The target is the tRNA-splicing endonuclease of Thermococcus gammatolerans.

Target sequence: MIVFYLSGDRVFSTDQNAINGLYNKRHFGKLVEGKLFLSLLEATYLVERGKIEVREGKRKLTVEELMNLGRERDELFDAKYLVYKDLRDRGYTVKSGLKFGSHFRVYRRGMDEHSQWLVWVLPENSRLSPNDITARVRVAHGVRKNMIMAIVDEDADVTYYKVEWVRF

Starting binder sequence: MNKNDPNGNGLIAIFAALLNDGNEDSDKAKKIRKDNAILQAPETQKKLDKLQKKYSKKFEKATLDEVVDVFWQMHKDVKKVKKEAKKAKQ

Predicted complex (target, then binder):
Amino acid sequence: MIVFYLSGDRVFSTDQNAINGLYNKRHFGKLVEGKLFLSLLEATYLVERGKIEVREGKRKLTVEELMNLGRERDELFDAKYLVYKDLRDRGYTVKSGLKFGSHFRVYRRGMDEHSQWLVWVLPENSRLSPNDITARVRVAHGVRKNMIMAIVDEDADVTYYKVEWVRF
Amino acid sequence: MNKNDPNGNGLIAIFAALLNDGNEDSDKAKKIRKDNAILQAPETQKKLDKLQKKYSKKFEKATLDEVVDVFWQMHKDVKKVKKEAKKAKQ
Repeated sequence: MIVFYLSGDRVFSTDQNAINGLYNKRHFGKLVEGKLFLSLLEATYLVERGKIEVREGKRKLTVEELMNLGRERDELFDAKYLVYKDLRDRGYTVKSGLKFGSHFRVYRRGMDEHSQWLVWVLPENSRLSPNDITARVRVAHGVRKNMIMAIVDEDADVTYYKVEWVRF
Repeated sequence: MNKNDPNGNGLIAIFAALLNDGNEDSDKAKKIRKDNAILQAPETQKKLDKLQKKYSKKFEKATLDEVVDVFWQMHKDVKKVKKEAKKAKQ
């Protein structure tokens, strides 16, 4: 079992098997100066799938403890995790979309830049303004990526909507 | 033409999307494949196409103040079609 260590809002490992299997083959995390860093979303997913352990010192963290750490930092963590899991279980590569004002950048095939979606996660019946939608669509359009709204309902089911800006 | 875009540059169009089955070999991936097969059924796709036509017209006529309400109406209808399709498959 590959072991990662909690460090603030991320987890890390220097294990070469992690770097080869998770980063190189499956495109999890960021590799920085020999350390593979995973977000709490990525770590929780991989622990839930039995692929890694996460430790704080010598103490092994559970999925629920990792969820709680995520919740402390992000009130949308549960909804984002449901969408993250759904997309990963569909075989997509899922990266942070923060640079583009979205929750995720999703590659439909490996790391093919031409296959990217920008995904915005929302609980059902969230309070929205029209500007919340238009701002994100404009960014996606400007970088030639598709904009997806992922709506999470009370039954934890996810519905995906493609949002397009039709220019005349 | 520019009713639901505060900058006046276009029209926002929103469509329900069907995502891939993926290639993960897990119980969750099996559920995804079953759910997608239900949604891909011709009768279900016909209902979703009708909703897309209905809501395309509504988005075209919507003012900026109405766009969000129209979206939540569309979502409610899409969710109903999905639930009915899953229930019929049981």

All structures and binding outcomes here are computed predictions, with no measurements behind them.

The mutant p.Asn9Gln/p.Asn36Tyr/p.Phe71Ile/p.Lys79Arg has slightly weaker predicted binding than the starting design, which remains the parent. In the binder's third helix, Phe71 rests against target Met149, Ile151 and Tyr161, a hydrophobic patch that the smaller isoleucine hardly reaches. That loss may outweigh Arg79's added salt bridge to target Asp155, although four simultaneous swaps leave the cause uncertain.

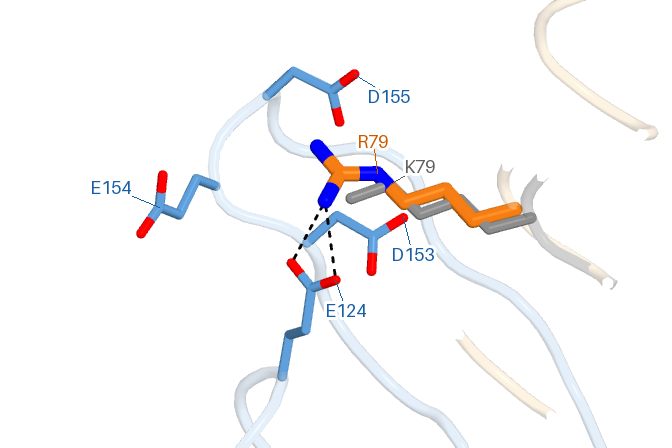
The p.Lys79Arg swap, with the old side chain gray, the new one orange, and target Glu124, Asp153, Glu154 and Asp155 blue. Here and below, any dashes link polar atoms that lie close in one sampled model; the description keeps to bonds found in a majority of the models.

With p.Phe15Gln, predicted binding is stronger, and this mutant becomes the parent. Position 15 lies in the binder's strand, and either residue makes a backbone hydrogen bond with target Lys162. Phenylalanine also presses its ring against target Glu164. Glutamine gives up that contact, and a polar amide is plausibly a better neighbor for a carboxylate.

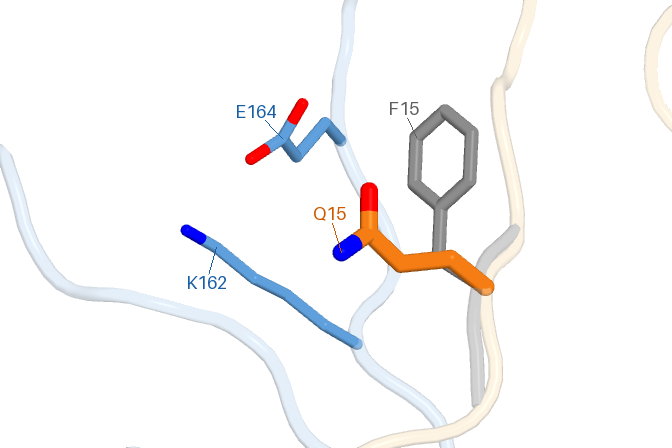
The p.Phe15Gln swap beside target Lys162 and Glu164.

The mutant p.Leu19Ser/p.Val68Trp is slightly less likely to bind than the parent, by the model. Binder Leu19 reaches from a loop to target Arg90, Tyr92, Trp117 and Tyr160, whereas serine only grazes Tyr92. In the third helix, Trp68 gains contact with target Leu122, Ile133 and Met149, but the new packing apparently does not repay losses elsewhere.

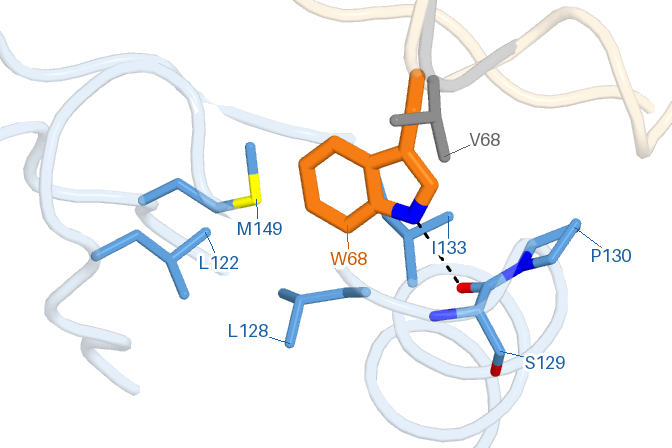
The p.Val68Trp swap among target Leu122, Leu128, Pro130, Ile133 and Met149.

For p.Ala13Arg/p.Ile14Trp, predicted binding is weaker. In the binder's strand, Arg13 adds a salt bridge to target Glu164, while Trp14 trades target Tyr161 for Ile133 and Met149. Neighboring binder Ile12 loses its own contact with Ile133. The bulky indole may crowd the strand, though the contacts give no clear explanation.

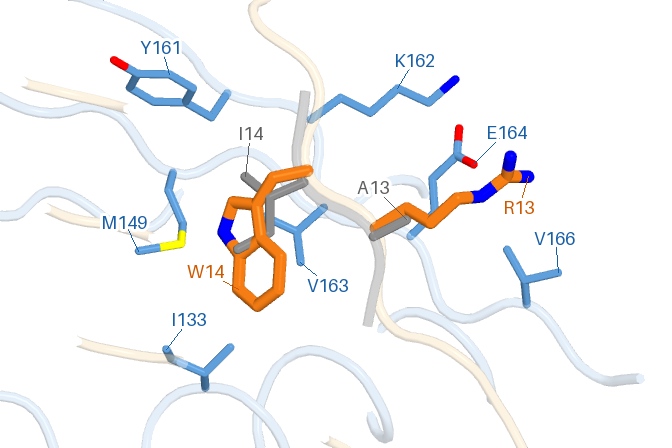
The p.Ala13Arg/p.Ile14Trp swaps with target Ile133, Met149, Tyr161 and Glu164.

The swaps p.Lys3Asp/p.Gly10Tyr/p.Asn23Thr/p.Asp65Val leave predicted binding about the same, so the parent stays. Binder Asp3 gains a salt bridge to target Arg138, and Tyr10 settles against target Thr134, Val137 and Trp165. However, the binder shifts, losing its Asp5 salt bridge to Arg138 and the backbone bond from its Leu11 to target Val166. Gains and losses seem to cancel.

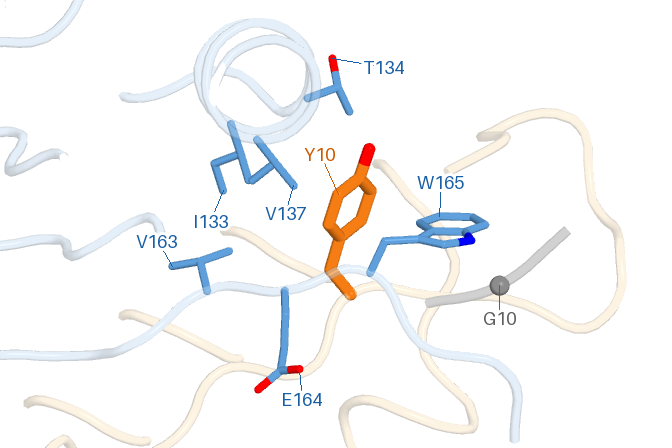
The p.Gly10Tyr swap near target Thr134, Val137 and Trp165, with the old binder overlaid on the new pose.

With p.Gly10Asp/p.Asn20Leu, predicted binding is essentially unchanged, and neither swap is kept. Binder Asn20 hydrogen-bonds to target Arg90 and Tyr92, but in the mutant's shifted pose neither Leu20 nor Asp10 holds a lasting contact. This suggests that the asparagine's bonds are dispensable, or offset by new contacts at the binder's N-terminus.

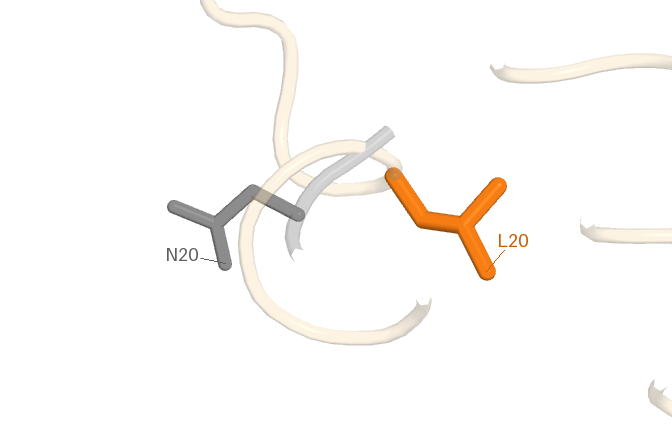
The p.Asn20Leu swap, with the old binder overlaid on the new pose and no target residue near enough to draw.

The model rates p.His75Ile/p.Lys82Tyr as less likely to bind. Both swaps remove polar contacts from the binder's third helix. Ile75 still touches target Ile151 and Tyr161 but cannot make histidine's hydrogen bonds to Glu124 and Tyr161. Tyr82 leans on target Thr159, forfeiting lysine's salt bridge to Asp157 and hydrogen bonds to Val158 and Thr159. Packing alone appears to be a poor substitute here.

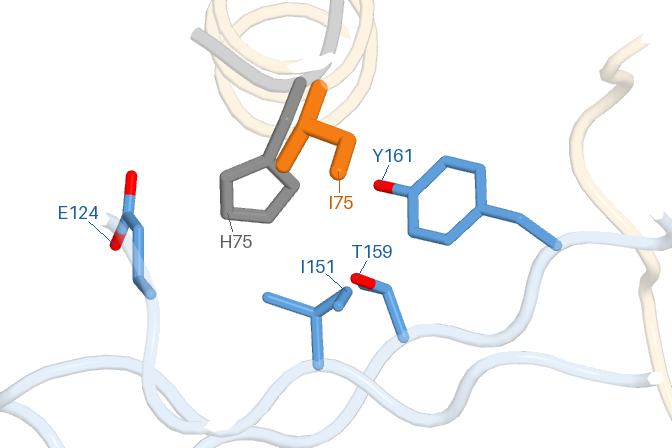
The p.His75Ile swap beside target Glu124, Ile151, Thr159 and Tyr161.

For p.Asn20Trp/p.Gly22Asp/p.Phe71Trp/p.Trp72Asn, predicted binding is far weaker. Binder Trp72 spreads across target Glu124, Asn125, Ser126, Leu128 and Ile151 and hydrogen-bonds to the Ser126 backbone. The small asparagine retains none of this. Because binder Trp20, Asp22 and Trp71 all engage the target, the missing indole at 72 is the likeliest cause, although binder Leu19 also loses some packing.

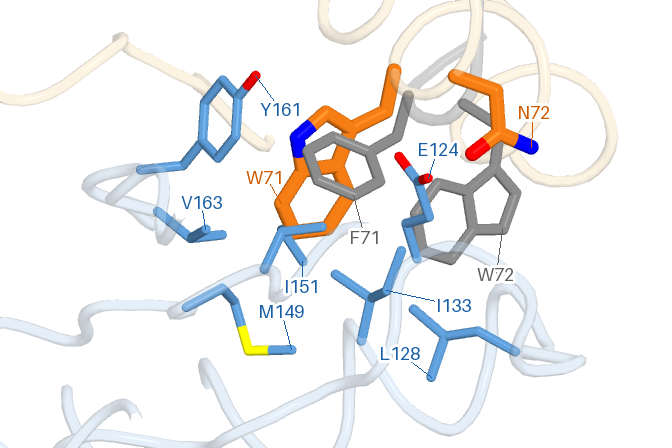
The p.Phe71Trp/p.Trp72Asn swaps with target Glu124, Leu128, Met149, Ile151 and Tyr161.

On its own, p.Asn9Gln makes little difference to predicted binding and is not retained. This binder loop residue gains a backbone hydrogen bond to target Arg167, while binder Asp5 switches its salt bridge from target Arg138 to Arg167. The N-terminal loop seems to have several arrangements of similar worth.

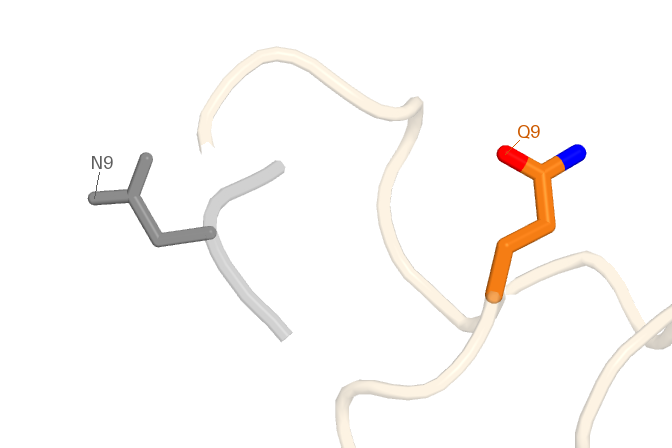
The p.Asn9Gln swap, with the old binder superimposed on the new pose and no target residue within drawing range.

The mutant p.Ala16Leu is about as likely to bind as the parent, by the model, and is set aside. At the end of the binder's strand, alanine sits against target Tyr161, whereas leucine only brushes Thr159, Tyr160 and Tyr161. The adjoining binder loop trades packing for hydrogen bonds at target Arg90 and Tyr92, perhaps an even exchange.

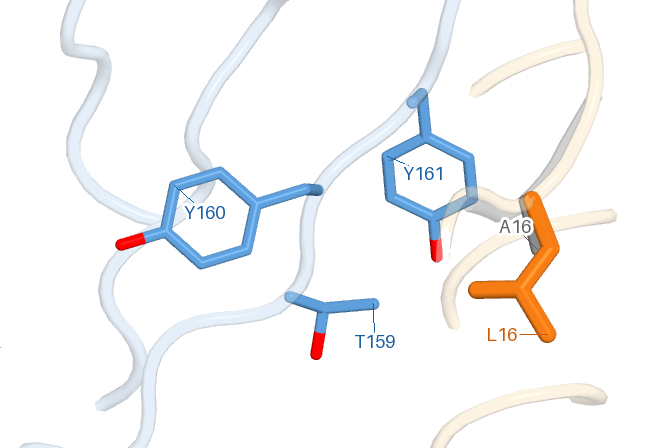
The p.Ala16Leu swap beside target Thr159, Tyr160 and Tyr161.

With p.Lys76Gln, predicted binding holds level, and the parent is unchanged. Although it lies in the third helix, binder Lys76 has no consistent partner, and glutamine merely skims target Glu124 and Asn125. Its charge probably contributes little to the interface.

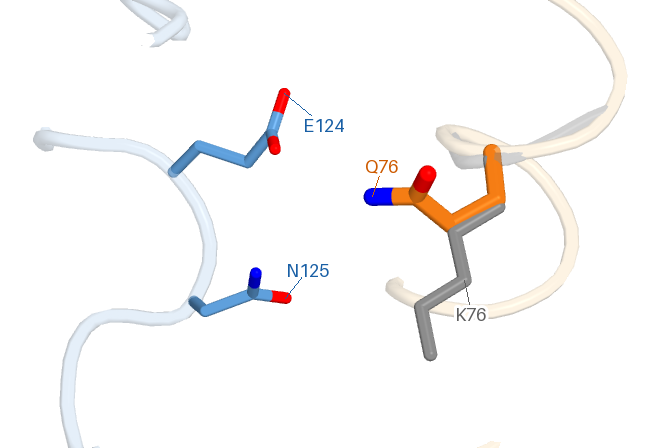
The p.Lys76Gln swap near target Glu124 and Asn125.

The pair p.Ile14Ala/p.Ile32Trp gives weaker predicted binding. Binder Ile14 fits against target Tyr161 and Val163, and alanine is too short to preserve that packing. In the first helix, Trp32 keeps contact with target Arg90 but loses Asp89. A gap beside the strand is a reasonable explanation, though either swap could contribute.

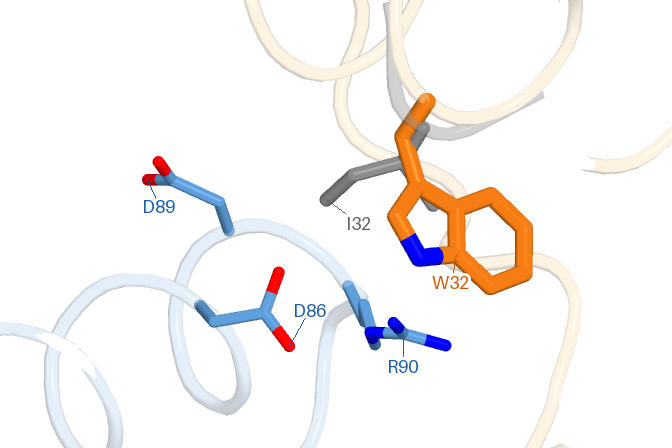
The p.Ile32Trp swap with target Asp86, Asp89 and Arg90.

The mutant p.Asn7Tyr/p.Lys83His is less likely to bind, by the model. In the N-terminal loop, binder Tyr7 gains packing and hydrogen bonds with target Thr134 and Arg138. In the third helix, the shorter, mostly neutral His83 loses lysine's salt bridge to target Asp155. That charge pair may matter more than the added loop contacts, but binder Ile12 and Leu64 lose packing too.

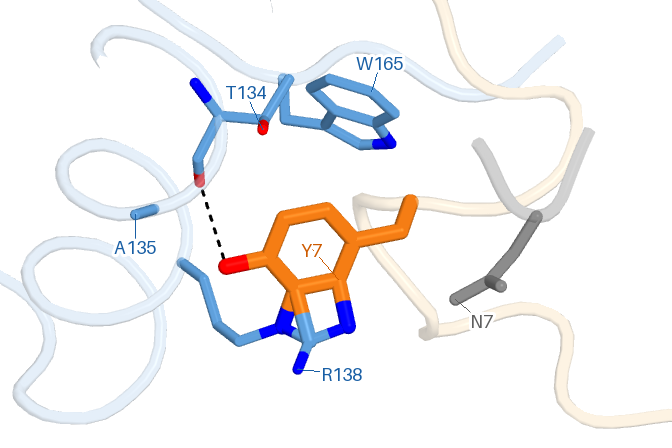
The p.Asn7Tyr swap near target Thr134, Ala135 and Arg138, with the old binder overlaid on the new pose.

With p.Ile12Tyr/p.Ile14Tyr/p.Gly22Tyr/p.Lys79Arg, predicted binding is weaker. Binder Tyr12 exchanges target Thr134 and Val137 for Val163, which Tyr14 no longer touches, and binder Leu11 loses its backbone bond to target Val166. Tyr22 and Arg79 both add contacts, so the trouble may lie in fitting large aromatic rings where the strand had branched aliphatic side chains.

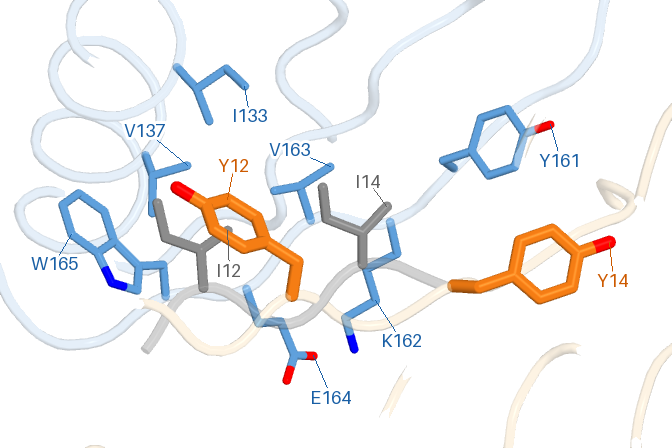
The p.Ile12Tyr/p.Ile14Tyr swaps among target Ile133, Val137, Tyr161, Val163 and Trp165.

The swaps p.Trp72Tyr/p.His75Asn make binding less likely, by the model. Binder Tyr72 hydrogen-bonds to the target backbone but, of tryptophan's broad packing, keeps only target Leu128. Asn75 preserves the hydrogen bonds to target Glu124 and Tyr161 yet no longer lies against Glu124 or Ile151. Hydrogen bonds evidently survive, so the lost surface coverage is the probable cost.

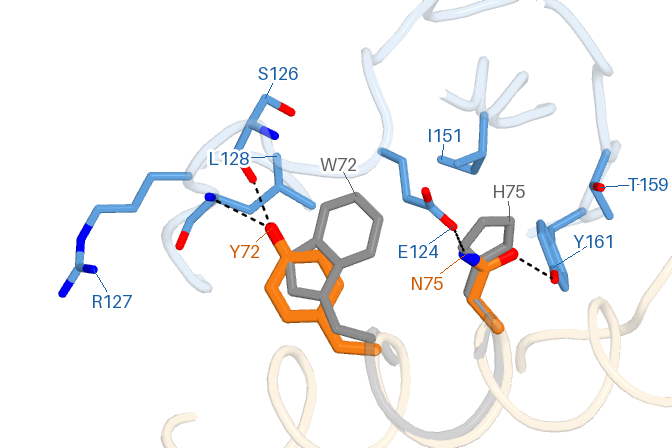
The p.Trp72Tyr/p.His75Asn swaps with target Glu124, Ser126, Leu128, Ile151 and Tyr161.

For p.Leu11Gly/p.Ala13Asn, predicted binding is stronger, and both swaps join Gln15 in the new parent. The binder's strand keeps its backbone bonds to target Val166 and Glu164. Gly11 surrenders leucine's contact with target Phe168, but Asn13 now meets Val166 and Phe168, and binder Glu60 also reaches that ring. Removing leucine may let Phe168 settle closer, though neither swap can be credited alone.

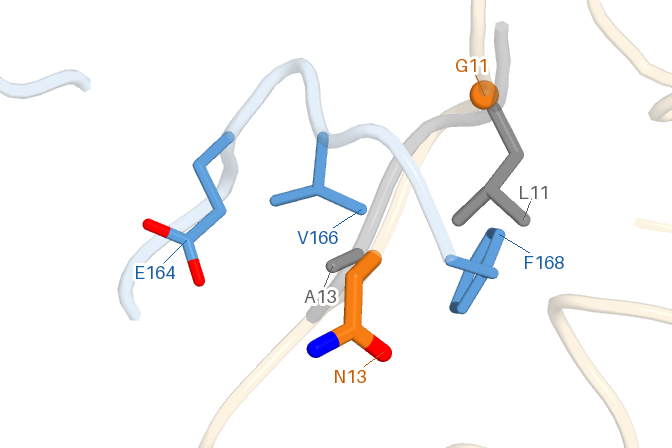
The p.Leu11Gly/p.Ala13Asn swaps beside target Glu164, Val166 and Phe168.

The mutant p.Ala16Tyr/p.Asn20Pro/p.Asp21Asn/p.Glu60Lys shows slightly stronger predicted binding and becomes the parent. Binder Tyr16 extends alanine's contact with target Tyr161 to Thr159. Pro20 keeps a backbone bond to target Tyr92 and nestles against Trp117, possibly stiffening the loop. Asn21 has no stable partner, and Lys60 touches target Phe168 as glutamate did. Added packing could explain the small gain.

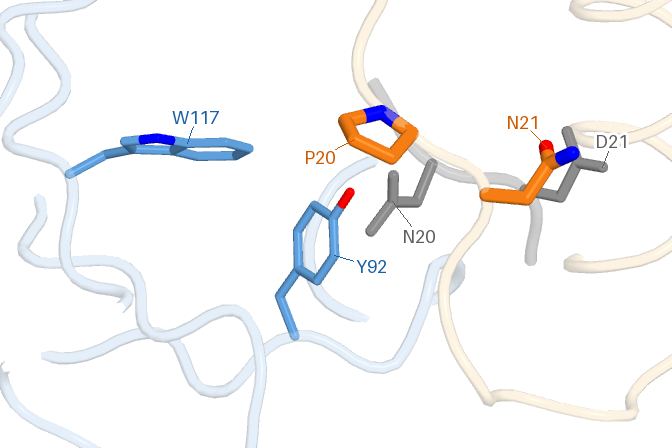
The p.Asn20Pro/p.Asp21Asn swaps near target Tyr92 and Trp117.

With p.Val68Ile/p.Phe71Trp, predicted binding is about the same, and the parent stands. Binder Ile68 trades target Pro130 for Ile133, while Trp71 keeps phenylalanine's partners and adds target Leu122. The patch seems to accept a larger ring without clear benefit. This supports the inference that p.Trp72Asn, more than p.Phe71Trp, drove the earlier large drop.

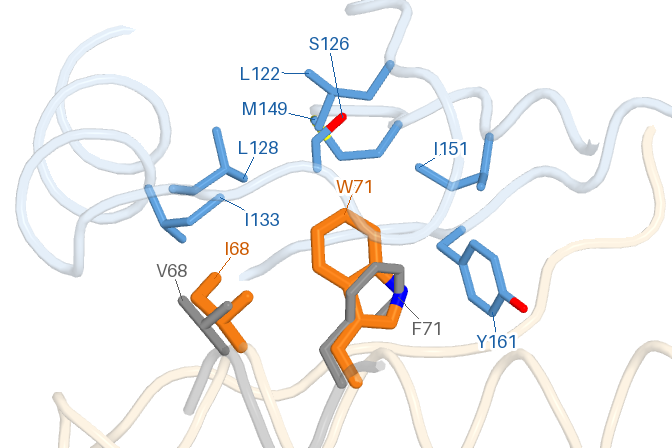
The p.Val68Ile/p.Phe71Trp swaps among target Leu122, Leu128, Ile133, Met149 and Tyr161.

The best design overall is p.Leu11Gly/p.Ala13Asn/p.Phe15Gln/p.Ala16Tyr/p.Asn20Pro/p.Asp21Asn/p.Glu60Lys. Its predicted binding is far stronger than that of the starting design, and its interface is modelled with confidence.

Final binder sequence: MNKNDPNGNGGINIQYALLPNGNEDSDKAKKIRKDNAILQAPETQKKLDKLQKKYSKKFKKATLDEVVDVFWQMHKDVKKVKKEAKKAKQ

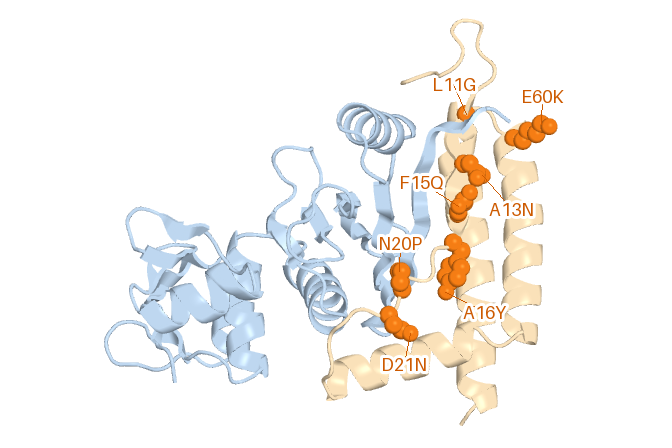
The final complex, with the target pale blue, the binder pale orange, and side chains that differ from the start as orange spheres.

The predictions favor a binder whose residues 11 to 17 pair, backbone to backbone, with the target strand from Tyr160 to Val166. Isoleucine suits binder positions 12 and 14, where mutants carrying large aromatics, or alanine at 14, fare worse. Gly11 with Asn13 is favored, as is Gln15, which hydrogen-bonds to target Glu164 in the final design. Binder Tyr16 and Pro20 belong to a slightly favorable set, and Leu19 supplies hydrophobic contact with target Trp117 and Tyr160.

On the binder's third helix, the predictions favor an aromatic ring at 71, tryptophan at 72, and histidine at 75 for both packing and hydrogen bonding. Lysines at 79, 82, 83 and 86 complement the target's acidic Glu124, Asp153, Glu154, Asp155 and Asp157. Since most swaps come in groups, these preferences are inferences, but they advise against shrinking the helix's rings, removing the charges at 82 and 83, or counting on extra N-terminal contacts to strengthen predicted binding.